A binder for this site on a putative NAD(P)H nitroreductase has to handle two kinds of chemistry at once. Two helical stretches offer mostly small or nonpolar side chains, while the loop joining them presents aspartates and polar backbone groups. Covering the first means shedding water, and approaching the second means replacing the hydrogen bonds that water provides.

The target sequence is: MPAPNQTALDFLLSRRSRPAKTLVAPAPDRAALRPLLTAAARTPDHGKLEPWRFIVLEKPALTRLSTLVAELGAGRDLDADQMTKSISQYANADLAVAVIFSPKPSPKIPEIEQIYSAGAACLALLNAALAAGWGANWLSGWASHDPEFRTRGLNLAPQETIAGFIHIGTEKTAPPERPRPDLDAITTWVTD

The starting design, a 63-residue minibinder, is: DKNAPTVDQANKLAKAVHKLMREQRSIIKYDGGRAAAARKELAILEKIHARLGLMKVEAENRQ

Structure prediction before any mutation:
Amino acid sequence: MPAPNQTALDFLLSRRSRPAKTLVAPAPDRAALRPLLTAAARTPDHGKLEPWRFIVLEKPALTRLSTLVAELGAGRDLDADQMTKSISQYANADLAVAVIFSPKPSPKIPEIEQIYSAGAACLALLNAALAAGWGANWLSGWASHDPEFRTRGLNLAPQETIAGFIHIGTEKTAPPERPRPDLDAITTWVTD
Amino acid sequence: DKNAPTVDQANKLAKAVHKLMREQRSIIKYDGGRAAAARKELAILEKIHARLGLMKVEAENRQ
């Protein structure tokens, strides 16, 4: 039986995402980031396939991605505010980790279960950053689903996708608590 | 840059360019006889829109 860890449970009961727009420098350096990635790499998966990998994006890479997003966004019907929002996700970030779904062919483990594991890695990294005292936010955006962005921006293999971007930095302003789901409405107890 | 646009200037230009882009997209969709010229115009406008988006973010960060 594992020993109770009330401090960890209290963290999970009270944590919330820190919106990326409220994050400022400093971001974690590589030494501070390593234990966060280590924690995320303990994410459960099936068959030890480990169908995820991390791409750490420092400021020069984020600036390059902001320019690519501007180029690709112009080919989409985005208004000026949507365009600015898309560019700002990268241009105004100090550090982001792209969590990559990297599928492993398996006759036993369906792809959907591997996708769930990549999503779990995103949450694990987010929670590790928050537990370490960083502000952090899990974002996607249209660019993460764009094959040209995946190839030109991150040099992903054709079968790889972006499970999410975990933005990490110093919290400037704490967000208010937000409403949480009604547990009774989303929980069914099955006795038979 | 001392000649960089303000947020308001960049925003006004970006909105104007976006409106022109929608006009060209409508021509491409509904007027086959003008579609080739409209695609050329749209390609120019896309480059301008991308640049204005970057300039708007830069201007917001200077405020």

Every effect described here comes from computed structures and their computed ranking, and none has been checked by experiment.

Residues numbered 66 and above belong to the target, and lower numbers to the binder. At the start, the binder's first helix meets the target loop through His18 and Arg25, while its second lies against the target helices. Each round mutates the parent, meaning the best design so far.

## Round 1: Positions 50 and 53

Ala50Tyr + Gly53Phe puts two aromatic rings on the second helix. Ala50 rests against target Ala70, and Gly53 only grazes Met83 and Ile87.

The pair is predicted to be very harmful, leaving no reliable binding pose. There may be too little room here for so much added bulk. The starting design remains the parent.

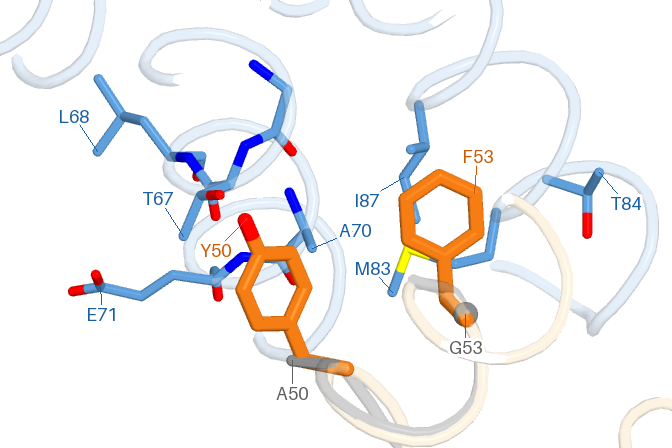
Ala50Tyr + Gly53Phe overlaid on the parent's pose near target Ala70, Met83 and Ile87, with old side chains gray, new ones orange and target residues blue. Dashes in these pictures mark polar contacts in a single prediction; the discussion ignores those that don't recur across predictions.

## Round 2: Positions 54 and 60

Next comes Leu54Asn + Glu60Ile. Leu54 nestles among target Thr67, Ala70 and Ile87, whereas Glu60 just brushes Thr84.

This combination is also predicted to do severe harm, and the binder cannot be placed with confidence. A polar amide in leucine's largely nonpolar seat is the likelier cause, although the two mutations cannot be separated.

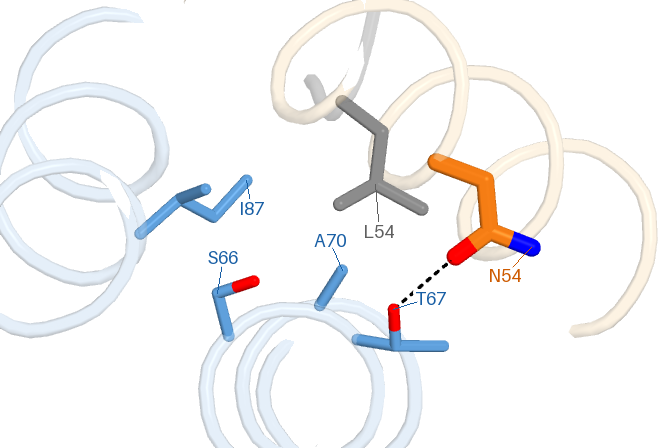
Leu54Asn beside target Ser66, Thr67, Ala70 and Ile87.

## Round 3: Positions 21, 46 and 56

In Met21Ile + Glu46Tyr + Lys56Tyr, two mutations border target Ala74, which Met21 skims and Glu46 leans on. Lys56 forms a salt bridge with Asp81 and lies against Thr84.

The prediction is a very harmful change, with no dependable pose. Tyrosine cannot replace lysine's positive charge opposite Asp81, which may explain part of the loss.

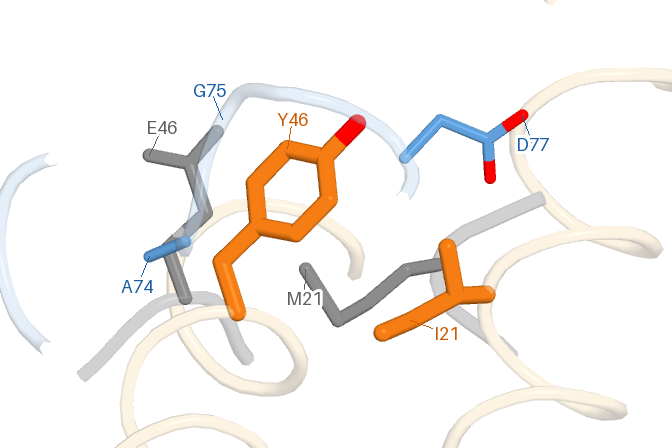
Glu46Tyr and Met21Ile near target Ala74, Gly75 and Asp77.

## Round 4: Positions 49 and 51

His49Tyr + Arg51Lys changes one contact residue and one bystander. His49 hydrogen bonds to the backbone of target Leu78 and touches Met83, while Arg51 has no lasting contact.

Together they are predicted to be helpful, and the variant becomes the parent. Tyr49 lies against Ala74 and Met83 and hydrogen bonds to the backbone of Leu78, Asp79 and Ala80. Lys51 stays clear of the target, and Leu54 loses touch with Ile87. The gain probably comes from tyrosine, whose longer ring system can span both nonpolar surface and polar loop.

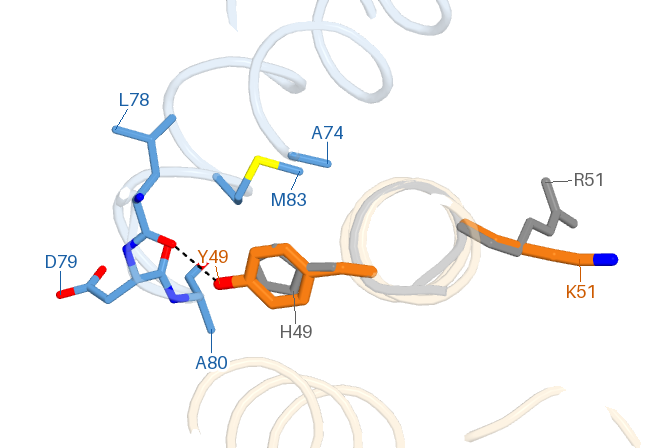
His49Tyr and Arg51Lys, with target Ala74, Leu78, Asp79, Ala80 and Met83.

## Round 5: Positions 11, 14 and 53

Asn11Phe + Ala14Leu + Gly53Phe enlarges three residues that hardly reach the target. Asn11 is near Ala80 and Asp81, Ala14 near Ala80, and Gly53 near Ile87.

The set is predicted to be very harmful. Phe53 does contact Ala80, Met83, Thr84 and Ile87, but Phe11 and Leu14 find no stable partner, and His18 loses its hold on Leu78 and Asp79. The added bulk may wedge the first helix away from the loop, so the new packing comes at a price.

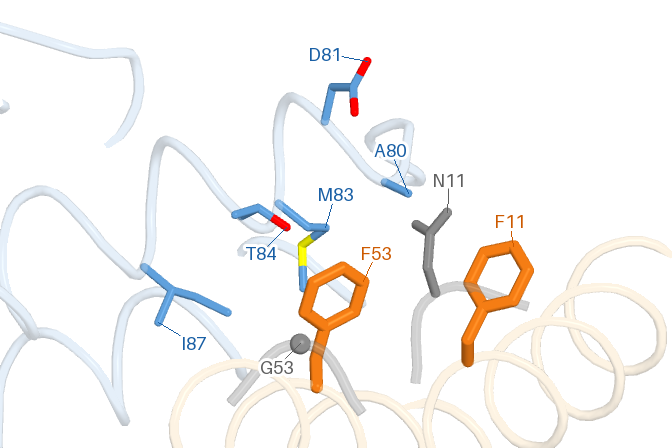
Gly53Phe and Asn11Phe near target Ala80, Asp81, Met83, Thr84 and Ile87.

## Round 6: Positions 46, 49 and 56

Glu46Thr + Tyr49Trp + Lys56Tyr alters three contacts: Glu46 with target Ala74, Tyr49 with Ala74, Met83 and the loop backbone, and Lys56 with Asp81 and Thr84.

Predicted harm is again severe, and no credible pose emerges. Tryptophan may be too wide for tyrosine's place, and the lysine's charge is gone too, so either could be responsible.

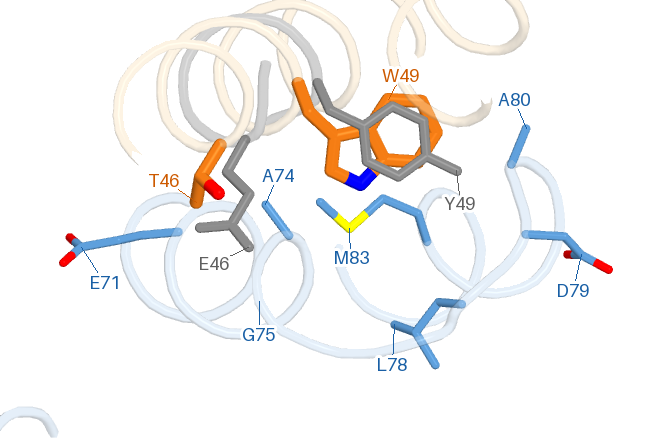
Tyr49Trp and Glu46Thr beside target Ala74, Gly75, Leu78, Asp79 and Met83.

## Round 7: Positions 46 and 54

With Glu46Tyr + Leu54His, rings replace the glutamate on target Ala74 and the leucine on Thr67 and Ala70.

The variant keeps a pose, but the change is predicted to be harmful. Tyr46 covers Ala74 and Gly75. His54 touches Ser66 and Ile87 and hydrogen bonds to the Ser66 backbone, while His18 gains a bond to the Asp77 backbone. Those bonds may not make up for leucine's lost packing on Thr67 and Ala70.

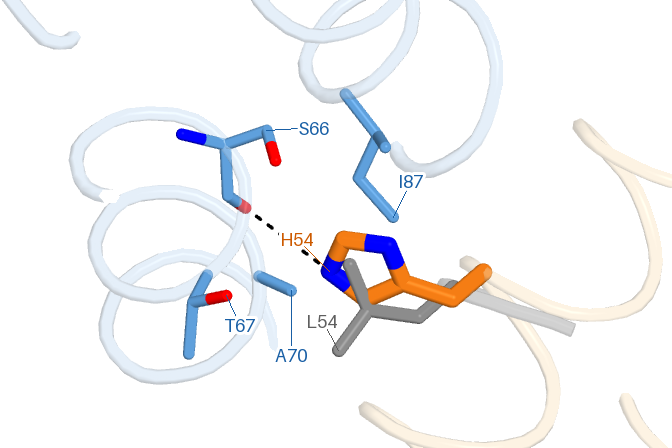
Leu54His among target Ser66, Thr67, Ala70 and Ile87.

## Round 8: Positions 25 and 54

Arg25Ile + Leu54Asn swaps polarity in opposite directions. Arg25 pairs with target Asp77 and hydrogen bonds to the backbone of Ala74 and Arg76, while Leu54 sits on Thr67 and Ala70.

This is predicted to be very harmful, with no trustworthy placement of the binder. Both mutations look mismatched: isoleucine offers the loop no side-chain hydrogen bonds, and asparagine brings polarity to a greasy patch.

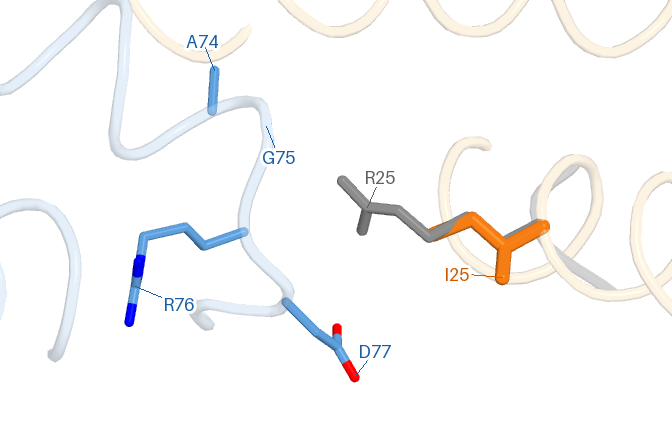
Arg25Ile overlaid on the parent's pose, near target Ala74, Gly75, Arg76 and Asp77.

## Round 9: Positions 25 and 49

Arg25Met + Tyr49Trp replaces two residues that bond to the target loop, Arg25 around Arg76 and Asp77, and Tyr49 from Leu78 to Ala80.

Here too the pose becomes uncertain, and the predicted harm is large. Methionine keeps much of arginine's length but neither its charge nor its donors. Since tryptophan may also crowd the loop, neither can be blamed alone.

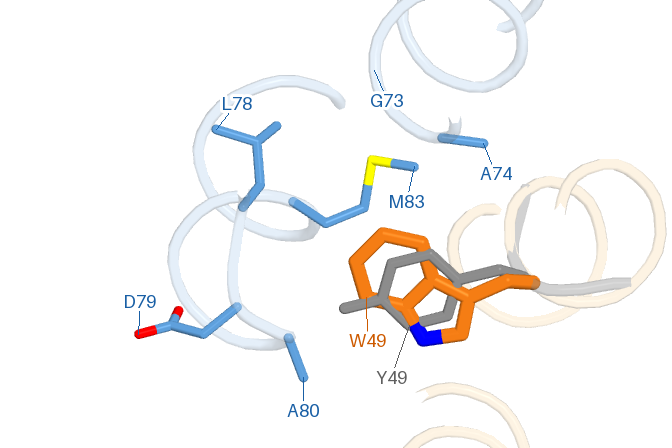
Tyr49Trp beside target Ala74, Leu78, Asp79, Ala80 and Met83.

## Round 10: Positions 32, 46 and 60

Gly32Pro + Glu46Met + Glu60Met removes two negative charges and a glycine. Gly32 has no regular target contact, Glu46 lies on Ala74, and Glu60 scarcely reaches Thr84.

The trio is predicted to be helpful and carries forward as the new parent. Met46 spreads over Ala74 and Gly75, Met60 settles on Thr84, and Pro32 stays off the interface. Methionine plausibly suits these uncharged surfaces, and shedding glutamates may ease repulsion from an acidic site. Proline could also stiffen the binder, so the credit is unassigned.

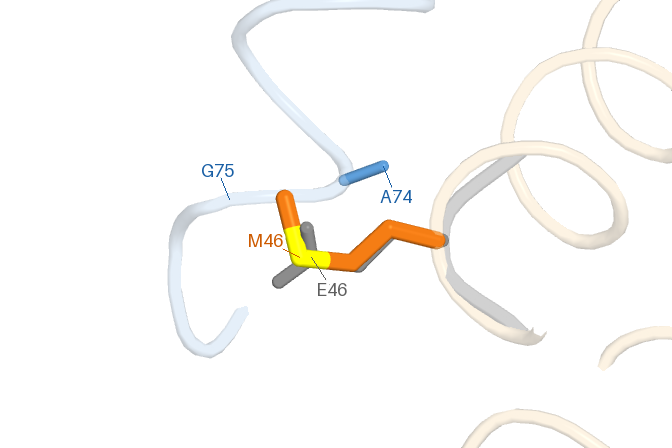
Glu46Met against target Ala74 and Gly75.

## Round 11: Positions 14 and 54

In Ala14Thr + Leu54His, the alanine lies at the fringe of target Ala80, and the leucine now contacts Thr67, Ala70 and Ile87.

These mutations are predicted to be harmful, despite several new contacts. Thr14 reaches Ala80, Val57 reaches Ser88, and His18 bonds to the Asp77 backbone. His54 again bonds to the Ser66 backbone and touches Thr67 and Ile87, but leaves Ala70, while Tyr49 loses its bond to Asp79. As in round 7, histidine seems a poorer fit than leucine.

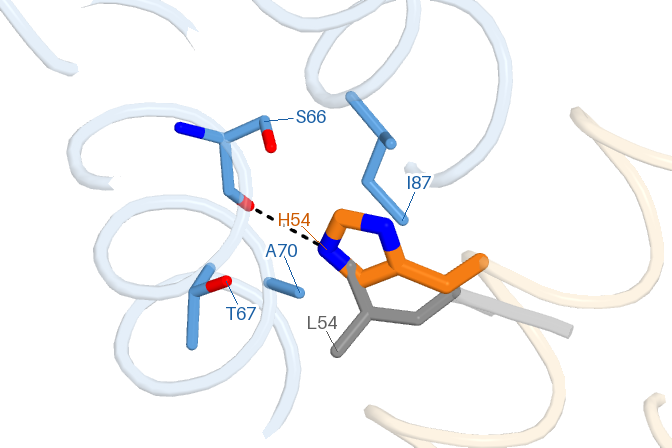
Leu54His with target Ser66, Thr67, Ala70 and Ile87.

## Round 12: Positions 11 and 61

Asn11Ile + Asn61Ala removes two amides. Asn11 only skirts target Ala80, while Asn61 hydrogen bonds to Asn92.

The predicted effect is harmful. Neither new residue holds a contact, although His18 adds a bond to the Asp77 backbone. Alanine is probably too short to engage Asn92, leaving this end of the helix less supported.

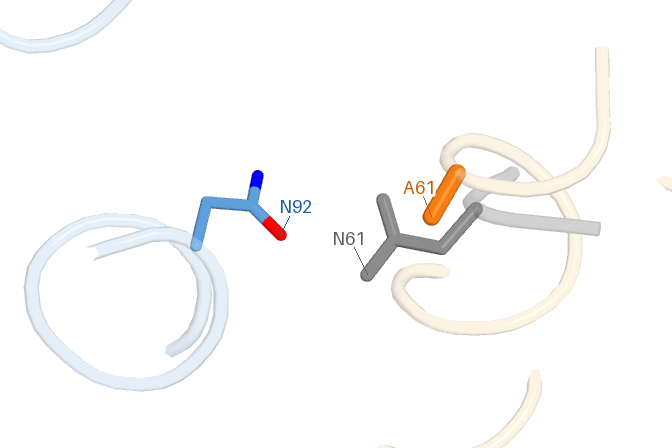
Asn61Ala opposite target Asn92.

## Round 13: Positions 2 and 49

Lys2Gly + Tyr49His changes a loop lysine with no persistent target contact, along with the tyrosine that spans Ala74, Met83 and the loop backbone.

The change is predicted to be harmful. His49 keeps Ala74, Met83 and the bond to Leu78, but not the bonds to Asp79 and Ala80. With Gly2 also off the interface, this supports tyrosine as the source of the gain in round 4.

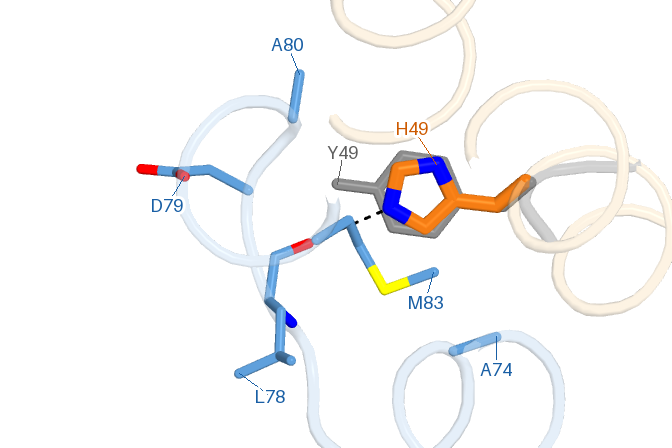
Tyr49His near target Ala74, Leu78, Asp79, Ala80 and Met83.

## Round 14: Positions 49 and 61

Tyr49Phe + Asn61Leu removes the hydroxyl that bonds to the target loop and the amide that bonds to Asn92.

The pair is predicted to be harmless but no improvement, so the parent stays. Phe49 lies against Ala74, Ala80 and Met83, Leu61 against Ala91 and Asn92, and His18 loses a bond to Asp77. Packing can apparently stand in for these hydrogen bonds. Tyrosine's advantage over histidine may therefore owe much to its six-membered ring, unless Leu61 is masking a loss.

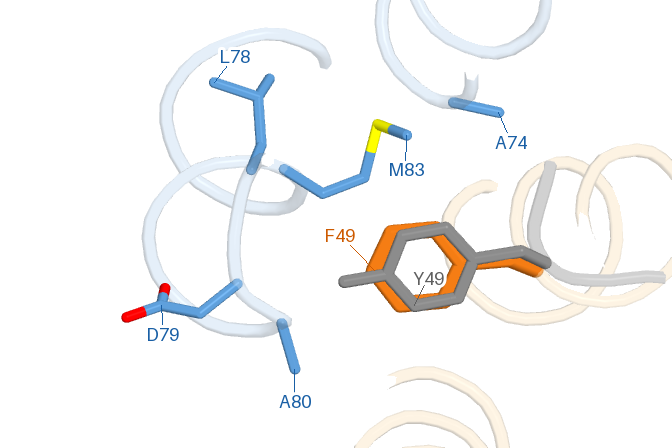
Tyr49Phe with target Ala74, Leu78, Asp79, Ala80 and Met83.

## Round 15: Positions 54, 56 and 61

Leu54Asp + Lys56Phe + Asn61Asp replaces the leucine on target Thr67, Ala70 and Ile87, the lysine bound to Asp81 and Thr84, and the asparagine bonded to Asn92.

A very harmful effect is predicted, with no convincing pose. The likely costs are burying a carboxylate, breaking a salt bridge and making the binder more negative beside an acidic site.

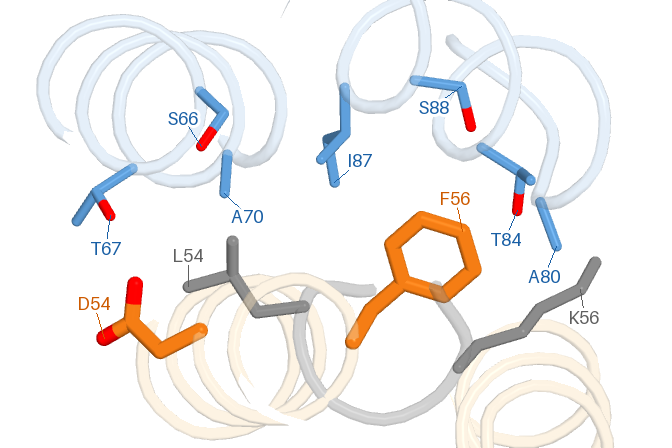
Lys56Phe and Leu54Asp near target Thr67, Ala70, Thr84 and Ile87.

## Round 16: Positions 10 and 60

Ala10Val + Met60Glu changes an alanine that has no steady target partner and the methionine resting on Thr84.

This is predicted to be neutral, and the parent is kept. Val10 stays off the target and Glu60 only brushes Thr84. Lys56 loses its hydrogen bond to Thr84, while Val57 gains Ser88. Met60 thus seems dispensable, pointing to Met46 or Pro32 for the gain in round 10.

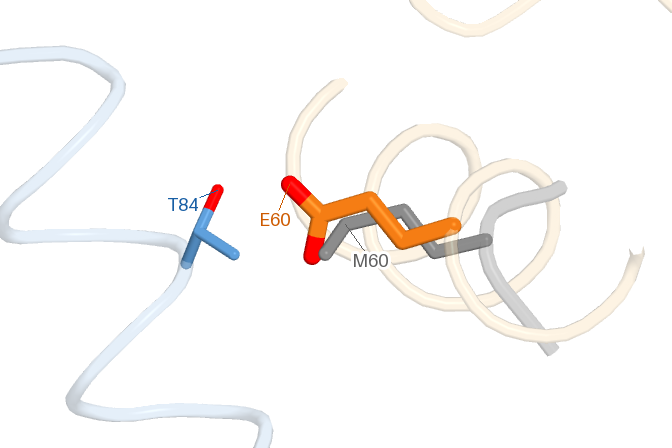
Met60Glu beside target Thr84.

## What this target wants

The best design comes from round 10 and carries Gly32Pro + Glu46Met + His49Tyr + Arg51Lys + Glu60Met. Its interface is modelled with confidence, and it is predicted to be far better than the start.

Its sequence is: DKNAPTVDQANKLAKAVHKLMREQRSIIKYDPGRAAAARKELAILMKIYAKLGLMKVEAMNRQ

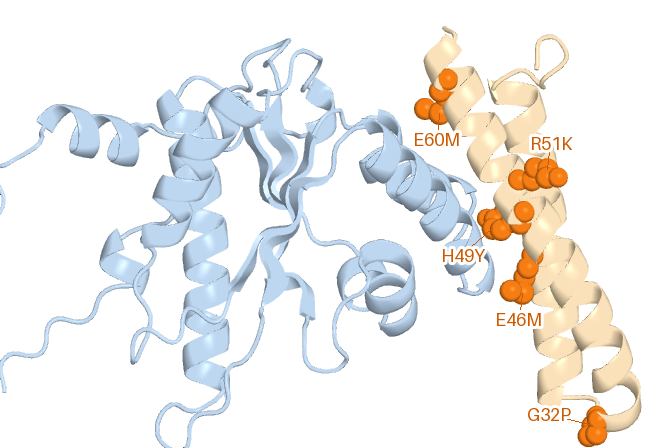
The final complex, with the target pale blue, the binder pale orange and side chains that differ from the start as orange spheres.

At the target loop, the predictions favor hydrogen-bonding residues on the binder's first helix: His18 for Asp77 and Leu78, and Arg25 for the Ala74 backbone. Arg25's earlier salt bridge is absent from the final model. Position 49 does best with tyrosine, or possibly phenylalanine, against Ala74 and Met83.

Along the target helices, they favor nonpolar Leu54 on Thr67, Ala70 and Ile87, supported by Val57, with positive Lys56 opposite Asp81. Methionine suits position 46, position 61 seems to need enough length to reach Asn92, and position 60 appears tolerant.

Most mutations were tested in company, so the warnings are inferences. The predictions argue against large rings at 50 and 53, tryptophan at 49, polar residues at 54, and losing the positive charge at 25 or 56. They also give little reward for new contacts that displace existing ones.